Biochemist: The target is the RsbT co-antagonist protein RsbRD N-terminal domain-containing protein, from the Bacteroidota/Chlorobiota group.

Target sequence: MTLLDLLYNKPDQILLDATNSLVRAHLPHYEKFKESDISERFKKLLHSITKCVEKNSCDELTSYMDRLSDERFSMGFEPTEVQVALNIFEEALWKNIDDLVDEDKQISAMKLISGVISKAKQEMIGEYALLEKS

Starting minibinder: DKERKVKKFEDFFDDFKEEMFDLYREKRKAKKEGGSKEELEIKWEKIQDYRQDYQKGVDEAIRELFQ

Structural biologist: None of these binders has been made or assayed, so every structure and outcome is a prediction.

Biochemist: What happens when the binder takes arginine 28 to leucine and aspartate 59 to asparagine?

Structural biologist: Arg28 salt-bridges target Glu103 and contacts Gln106 and Ile107; Asp59 meets target Thr80 and Gln83. The mutant ranks better and becomes the parent sequence. Leu28 keeps Ile107 and Asn59 keeps Thr80. Leucine may suit its nonpolar neighbour, but either mutation could be responsible.

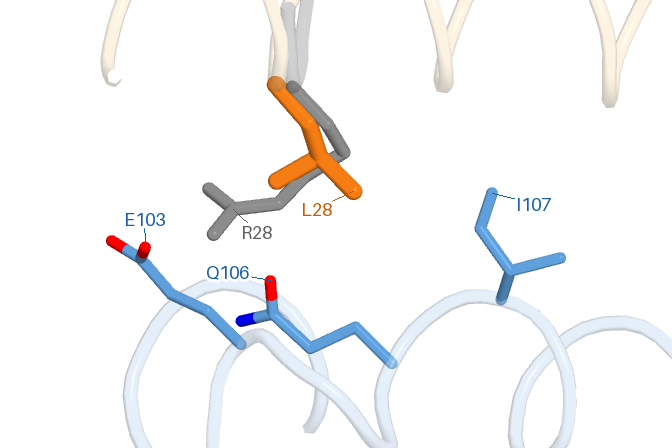
Arginine 28 to leucine, old side chain gray and new orange, with target Glu103, Gln106 and Ile107 in blue. Each close-up shows one of several predicted models, with close polar atoms joined by dashes; the text counts only contacts that most of the models share.

Biochemist: And lysine 17 to isoleucine, phenylalanine 21 to leucine and arginine 51 to methionine?

Structural biologist: On the target, Lys17 hydrogen-bonds to Ser118, Phe21 covers Trp94, Met110, Lys111 and Ser114, and Arg51 grazes Glu90. This is a predicted gain, and all three carry forward. Ile17 takes over Ser114, Leu21 keeps phenylalanine's other partners, and Met51 meets target Glu91. Replacing two charges may make this face easier to bury.

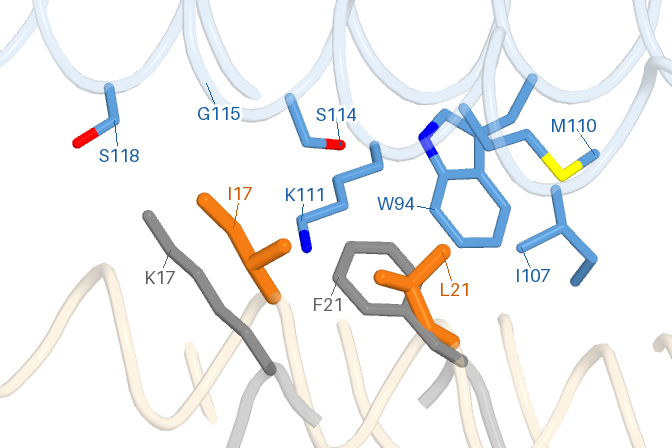
Phenylalanine 21 to leucine and lysine 17 to isoleucine, with target Trp94, Met110, Lys111 and Ser114.

Biochemist: What about glutamate 10 to phenylalanine, tyrosine 24 to phenylalanine and asparagine 59 to aspartate?

Structural biologist: Glu10 touches target Gln122, Tyr24 hydrogen-bonds to target Asp98 and Gln106, and Asn59 to Gln83. The mutant ranks far worse. Phe10 adds target Lys121 and Ile125, and Asp59 switches to Asn87. Phe24, lacking the hydroxyl, loses both hydrogen bonds, a plausible cost.

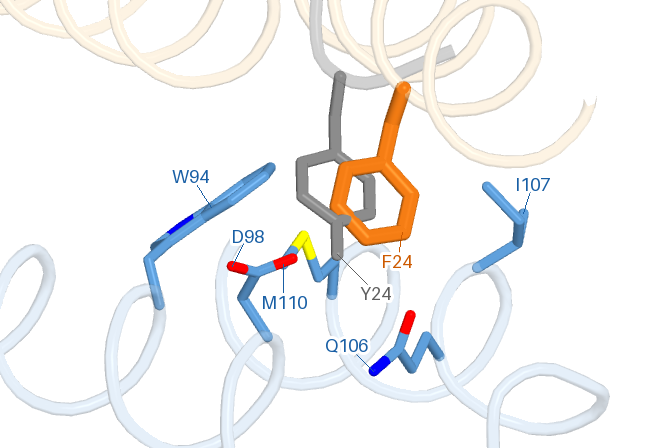
Tyrosine 24 to phenylalanine, with target Asp98 and Gln106.

Biochemist: Isoleucine 17 to threonine, arginine 63 to serine and leucine 65 to lysine?

Structural biologist: The originals touch target Ser114, Thr80 and, faintly, Ile125, respectively. This is predicted to be harmful. Thr17 keeps Ser114, Ser63 scarcely reaches Thr80, and Lys65 lies against Ile125. A charge beside that hydrophobic residue may be unfavorable.

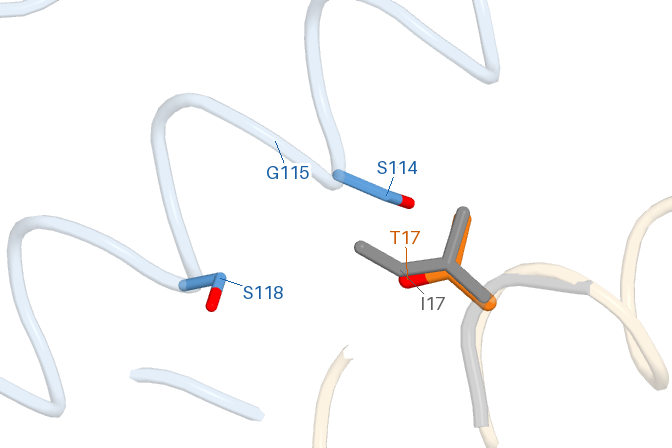
Isoleucine 17 to threonine, with target Ser114, Gly115 and Ser118.

Biochemist: How do tyrosine 24 to tryptophan and glutamine 55 to asparagine fare?

Structural biologist: Tyr24 bonds to target Asp98 and Gln106, and Gln55 to target Asn87. The mutant is predicted to bind worse. The Gln106 and Asn87 bonds survive, but Trp24 makes none to Asp98, again suggesting that this carboxylate needs a partner.

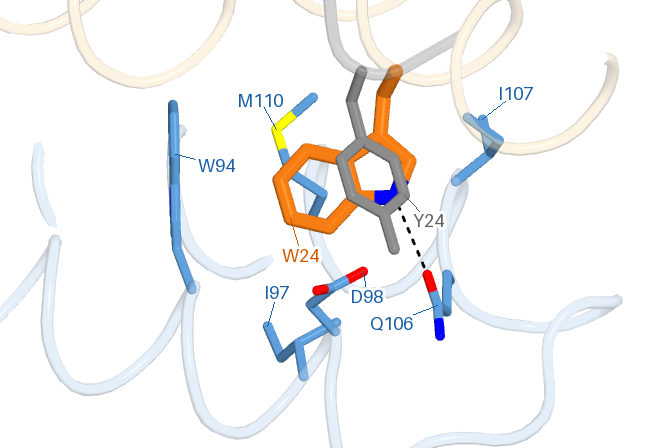
Tyrosine 24 to tryptophan, with target Trp94, Asp98 and Gln106.

Biochemist: Glutamate 18 to valine, methionine 20 to tryptophan and arginine 63 to serine?

Structural biologist: On the target, Glu18 brushes Lys111, Met20 meets Trp94, and Arg63 meets Thr80. It's a predicted loss. Trp20 adds target Met110, but Val18 loses contact and Ser63 nearly does. Binder Phe13 leaves its partners, so the larger ring may displace the first helix.

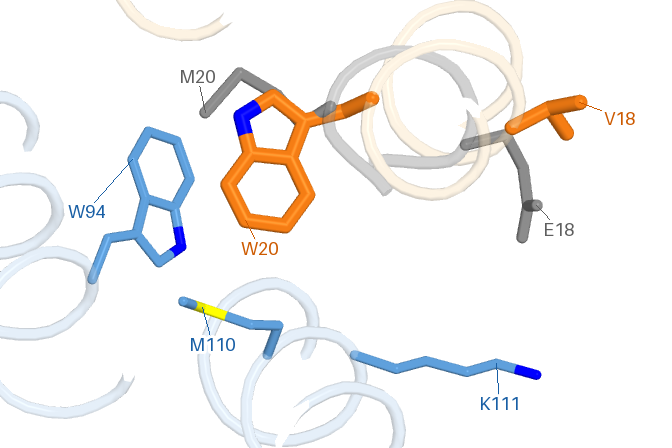
Methionine 20 to tryptophan and glutamate 18 to valine, with target Trp94, Met110 and Lys111.

Biochemist: What of isoleucine 17 to tyrosine, lysine 31 to histidine and phenylalanine 66 to asparagine?

Structural biologist: Ile17 touches target Ser114, Lys31 grazes Glu103, and Phe66 spans target Pro79, Tyr128, Ala129 and Glu132. The predicted loss is large. The new residues hydrogen-bond to target Glu90, Glu103 and Glu132, respectively, which probably cannot repay the lost nonpolar cover from Phe66.

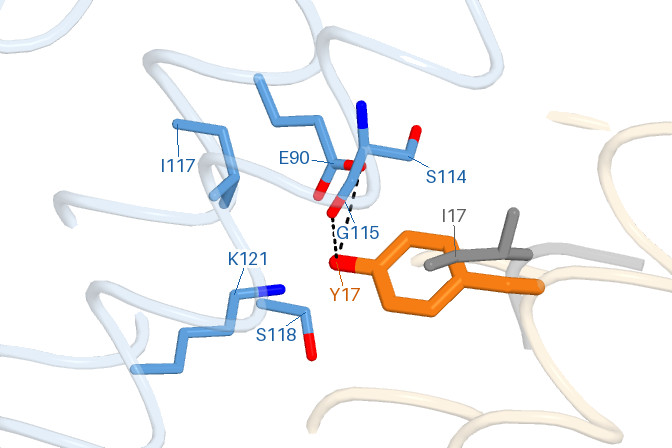
Isoleucine 17 to tyrosine, with target Glu90, Ser114 and Ser118.

Biochemist: Phenylalanine 16 to glutamine, arginine 25 to valine and phenylalanine 66 to leucine?

Structural biologist: Phe16 rests on target Glu90, Arg25 on Ile107, and Phe66 on the Pro79 patch. These are predicted to be harmless, though the parent sequence stays. Gln16 only skims target Lys121, while Val25 and Leu66 keep the old partners. The patch apparently accepts a nonaromatic hydrophobe.

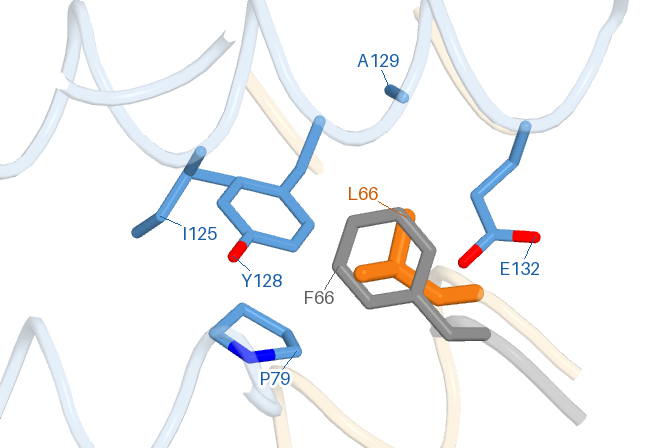
Phenylalanine 66 to leucine, with target Pro79, Tyr128, Ala129 and Glu132.

Biochemist: And methionine 20 to leucine, leucine 21 to tyrosine and lysine 27 to tryptophan?

Structural biologist: Met20 and Leu21 share target Trp94, Leu21 also meets Met110 and Lys111, and Lys27 salt-bridges target Asp98. This ranks far worse. Leu20 keeps Trp94, Tyr21 bonds to the Lys111 backbone but loses Met110, and Trp27 leans on Asp98. Losing the charge pair may contribute.

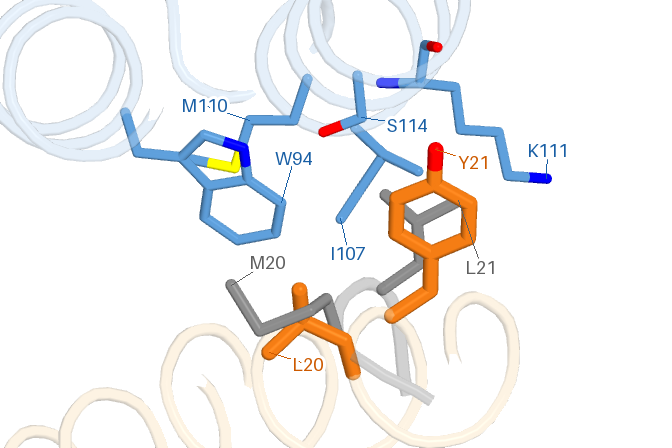
Leucine 21 to tyrosine and methionine 20 to leucine, with target Trp94, Met110 and Lys111.

Biochemist: Phenylalanine 9 to tyrosine with leucine 65 to valine?

Structural biologist: Both originals touch target Ile125, Leu65 only lightly. The pair is predicted to bind worse. Tyr9 keeps Ile125 and bonds to target Gln83, while binder Asn59 loses its bond there and Val65 loses contact. The hydroxyl may merely trade bonds, and valine is less suited to helices.

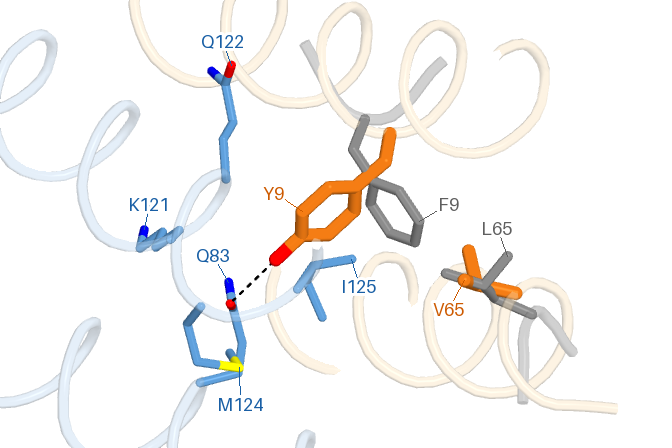
Phenylalanine 9 to tyrosine and leucine 65 to valine, with target Gln83 and Ile125.

Biochemist: What about methionine 20 to tyrosine, leucine 21 to glutamine and tryptophan 44 to asparagine?

Structural biologist: All three originals contact target Trp94, and Trp44 also covers Lys95 and Asp98. This is predicted to be very harmful. Tyr20 stays on Trp94, but Gln21 keeps only target Lys111 and Asn44 disengages. Stripping hydrophobic cover from Trp94 is the likely cause.

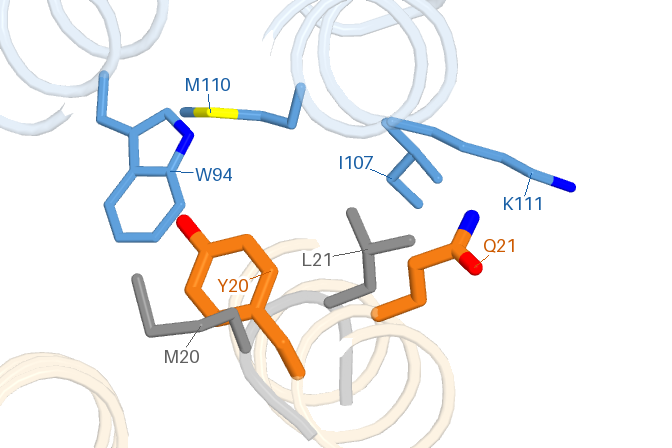
Leucine 21 to glutamine and methionine 20 to tyrosine, with target Trp94, Met110 and Lys111.

Biochemist: Arginine 25 to tyrosine, isoleucine 62 to leucine and leucine 65 to proline?

Structural biologist: On the target, Arg25 meets Ile107, Ile62 sits among Pro79, Thr80, Gln83 and Ile125, and Leu65 grazes Ile125. The mutant ranks far worse. Tyr25 hardly reaches Ile107, Leu62 loses Pro79, and Pro65 has no steady contact. Proline probably disturbs the second helix beside binder Phe66.

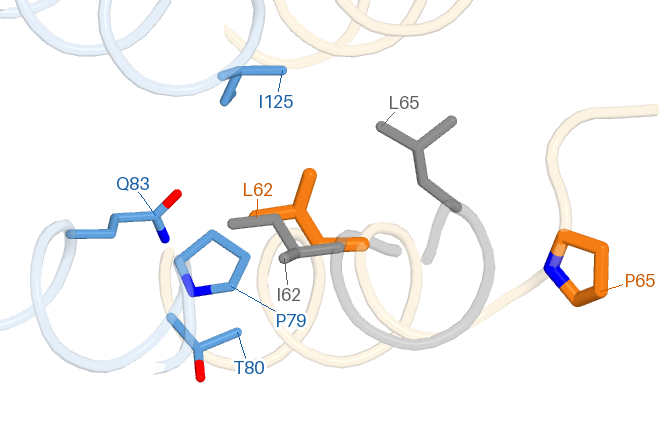
Isoleucine 62 to leucine and leucine 65 to proline, with target Pro79, Thr80, Gln83 and Ile125.

Biochemist: How about valine 6 to isoleucine and phenylalanine 13 to tyrosine?

Structural biologist: Both originals contact target Ile125, and Phe13 also Lys121 and Gln122. The ranking is about the same, so neither is kept. Ile6 makes only glancing contacts, and Tyr13 trades Ile125 for a hydrogen bond to target Gln83. Those changes may cancel.

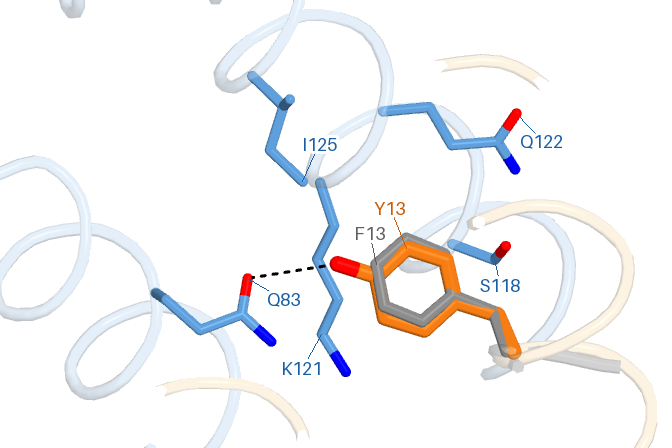
Phenylalanine 13 to tyrosine, with target Gln83, Lys121, Gln122 and Ile125.

Biochemist: Arginine 25 to glutamate, leucine 28 to isoleucine and glutamine 48 to lysine?

Structural biologist: Arg25 and Leu28 share target Ile107, Leu28 also meets Glu103, and Gln48 bonds to target Glu91. The predicted effect is neutral, and the parent sequence stands. Glu25 keeps Ile107 despite the charge reversal, while Ile28 and Lys48 touch the target only lightly. These positions seem tolerant.

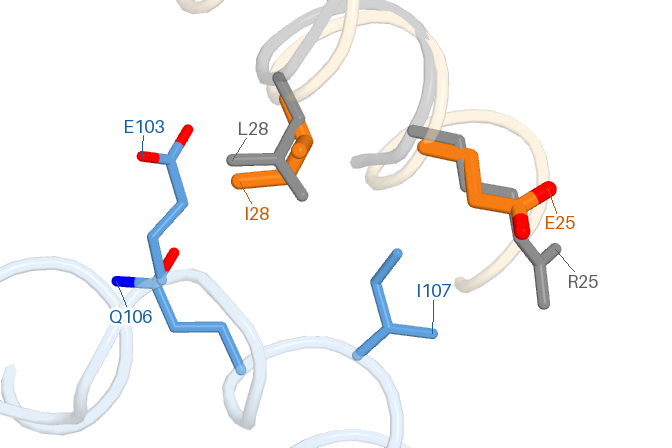
Leucine 28 to isoleucine and arginine 25 to glutamate, with target Glu103, Gln106 and Ile107.

Biochemist: And isoleucine 17 to tyrosine with glutamine 55 to isoleucine?

Structural biologist: Ile17 meets target Ser114; Gln55 touches target Val84 and bonds to Asn87. This ranks worse. Tyr17 bonds to target Glu90 and Lys121 and reaches Trp94, but binder Phe16 and Leu21 lose contacts there, suggesting crowding. Ile55 touches Asn87 without a hydrogen bond.

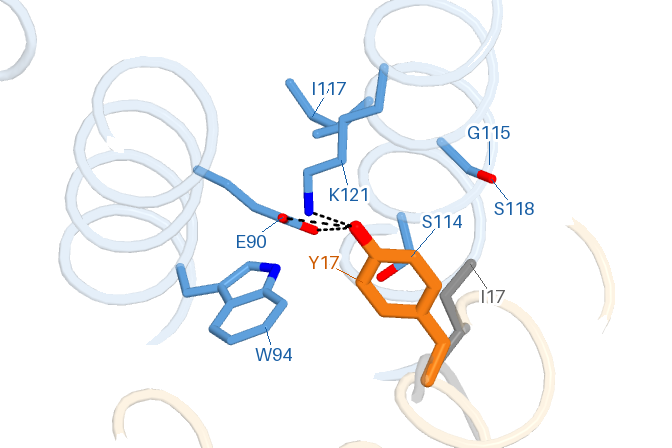
Isoleucine 17 to tyrosine, with target Glu90, Trp94 and Lys121.

Biochemist: Tyrosine 24 to arginine, glutamine 55 to methionine and leucine 65 to alanine?

Structural biologist: On the target, Tyr24 bonds to Asp98 and Gln106, Gln55 bonds to Asn87, and Leu65 brushes Ile125. The mutant is predicted to bind better and becomes the parent sequence. Arg24 salt-bridges Asp98, and Met55 stretches across target Asn87, Glu90, Glu91 and Trp94, with a backbone hydrogen bond to Asn87. Ala65 has no steady contact. Charge pairing and broader packing may both help, but the binder also shifts, so credit is uncertain.

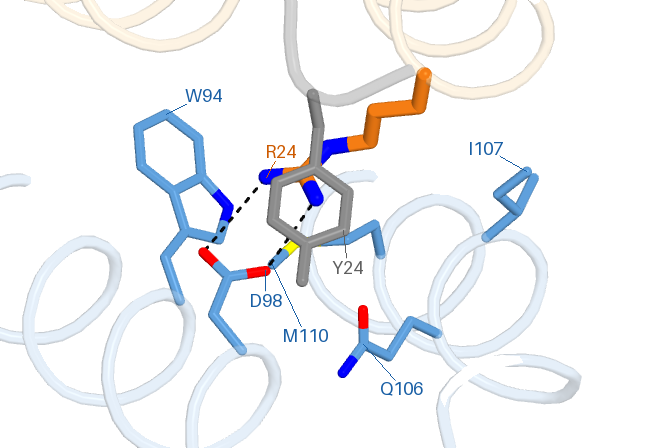
Tyrosine 24 to arginine, with target Asp98, Ile107 and Met110.

Biochemist: What of aspartate 15 to glutamate, arginine 24 to lysine and lysine 46 to alanine?

Structural biologist: Of these, only Arg24 steadily engages the target, at Asp98, Ile107 and Met110. It's a large predicted loss. The binder cannot be placed reliably, so contacts offer no explanation. Perhaps lysine cannot reproduce arginine's broad, hydrogen-bonding head.

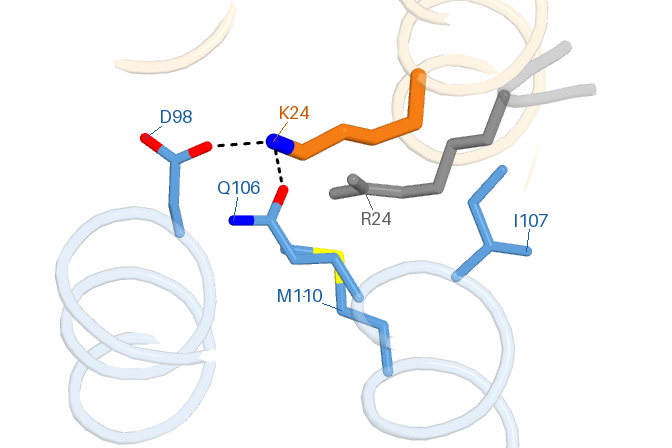
Arginine 24 to lysine, with target Asp98, Ile107 and Met110.

Biochemist: Isoleucine 17 to valine, leucine 28 to asparagine and methionine 55 to glutamine?

Structural biologist: On the target, Ile17 skims Met110, Lys111 and Ser114, Leu28 meets Glu103, and Met55 reaches from Asn87 to Trp94. This ranks far worse. The new contacts are too uncertain to read, although reduced hydrophobic packing is a reasonable guess.

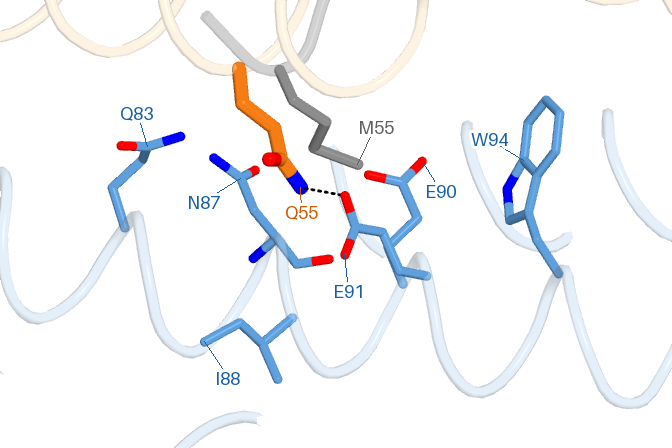
Methionine 55 to glutamine, with target Asn87, Glu90, Glu91 and Trp94.

Biochemist: And methionine 51 to leucine, arginine 63 to threonine and phenylalanine 66 to methionine?

Structural biologist: Met51 lies against target Trp94, Arg63 grazes Thr80, and Phe66 covers the target's Pro79 patch. The combination is predicted to bind far worse. No dependable arrangement emerges, leaving the cause unexplained.

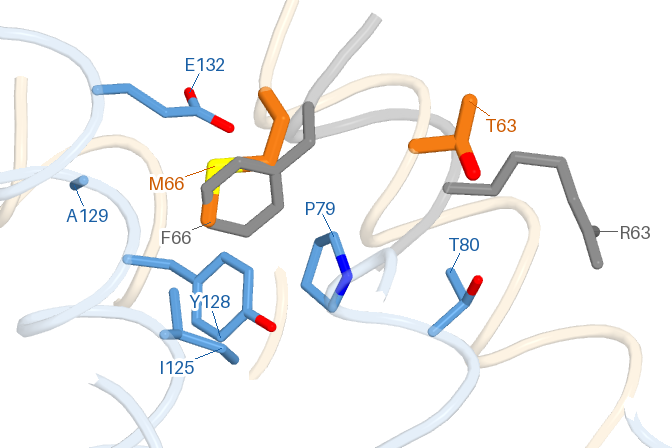
Phenylalanine 66 to methionine and arginine 63 to threonine, with target Pro79, Thr80 and Tyr128.

Biochemist: Which design ranks best overall?

Structural biologist: The one carrying Ile17, Leu21, Arg24, Leu28, Met51, Met55, Asn59 and Ala65. It ranks far better than the start, with a confidently predicted interface.

Its sequence: DKERKVKKFEDFFDDFIEEMLDLRREKLKAKKEGGSKEELEIKWEKIQDYMQDYMKGVNEAIREAFQ

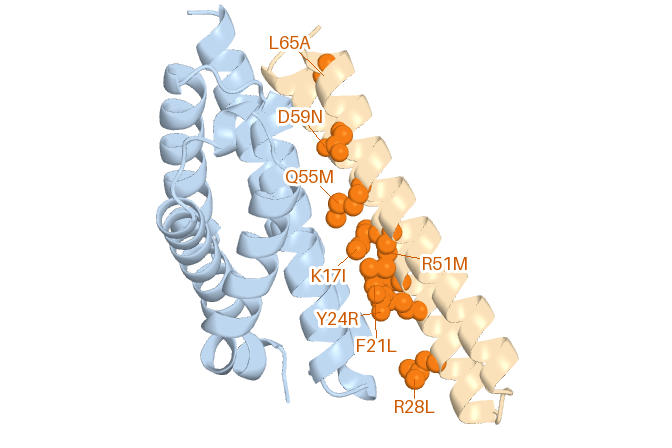
The final complex, target pale blue and binder pale orange, with side chains that differ from the start as orange spheres.

Biochemist: So what does this target want from a binder?

Structural biologist: The mutations come in groups, so individual preferences are inferences. The predictions favor hydrophobic cover on target Trp94, here from binder Phe16, Met51, Tyr54 and Met55, with binder Leu21 and Trp44 on the neighbouring surface. They favor a polar partner for target Asp98 at binder position 24, arginine in the best design. Around target Pro79 and Ile125, they favor nonpolar side chains such as binder Phe9, Ile62 and Phe66, with leucine tolerated at 66 in an earlier parent sequence.

They disfavor mutants with polar residues at binder positions 21, 44 or 66, tyrosine at 17, proline at 65, or phenylalanine, tryptophan or lysine at 24. Extra hydrogen bonds bring no predicted gain when they come at the expense of that hydrophobic cover.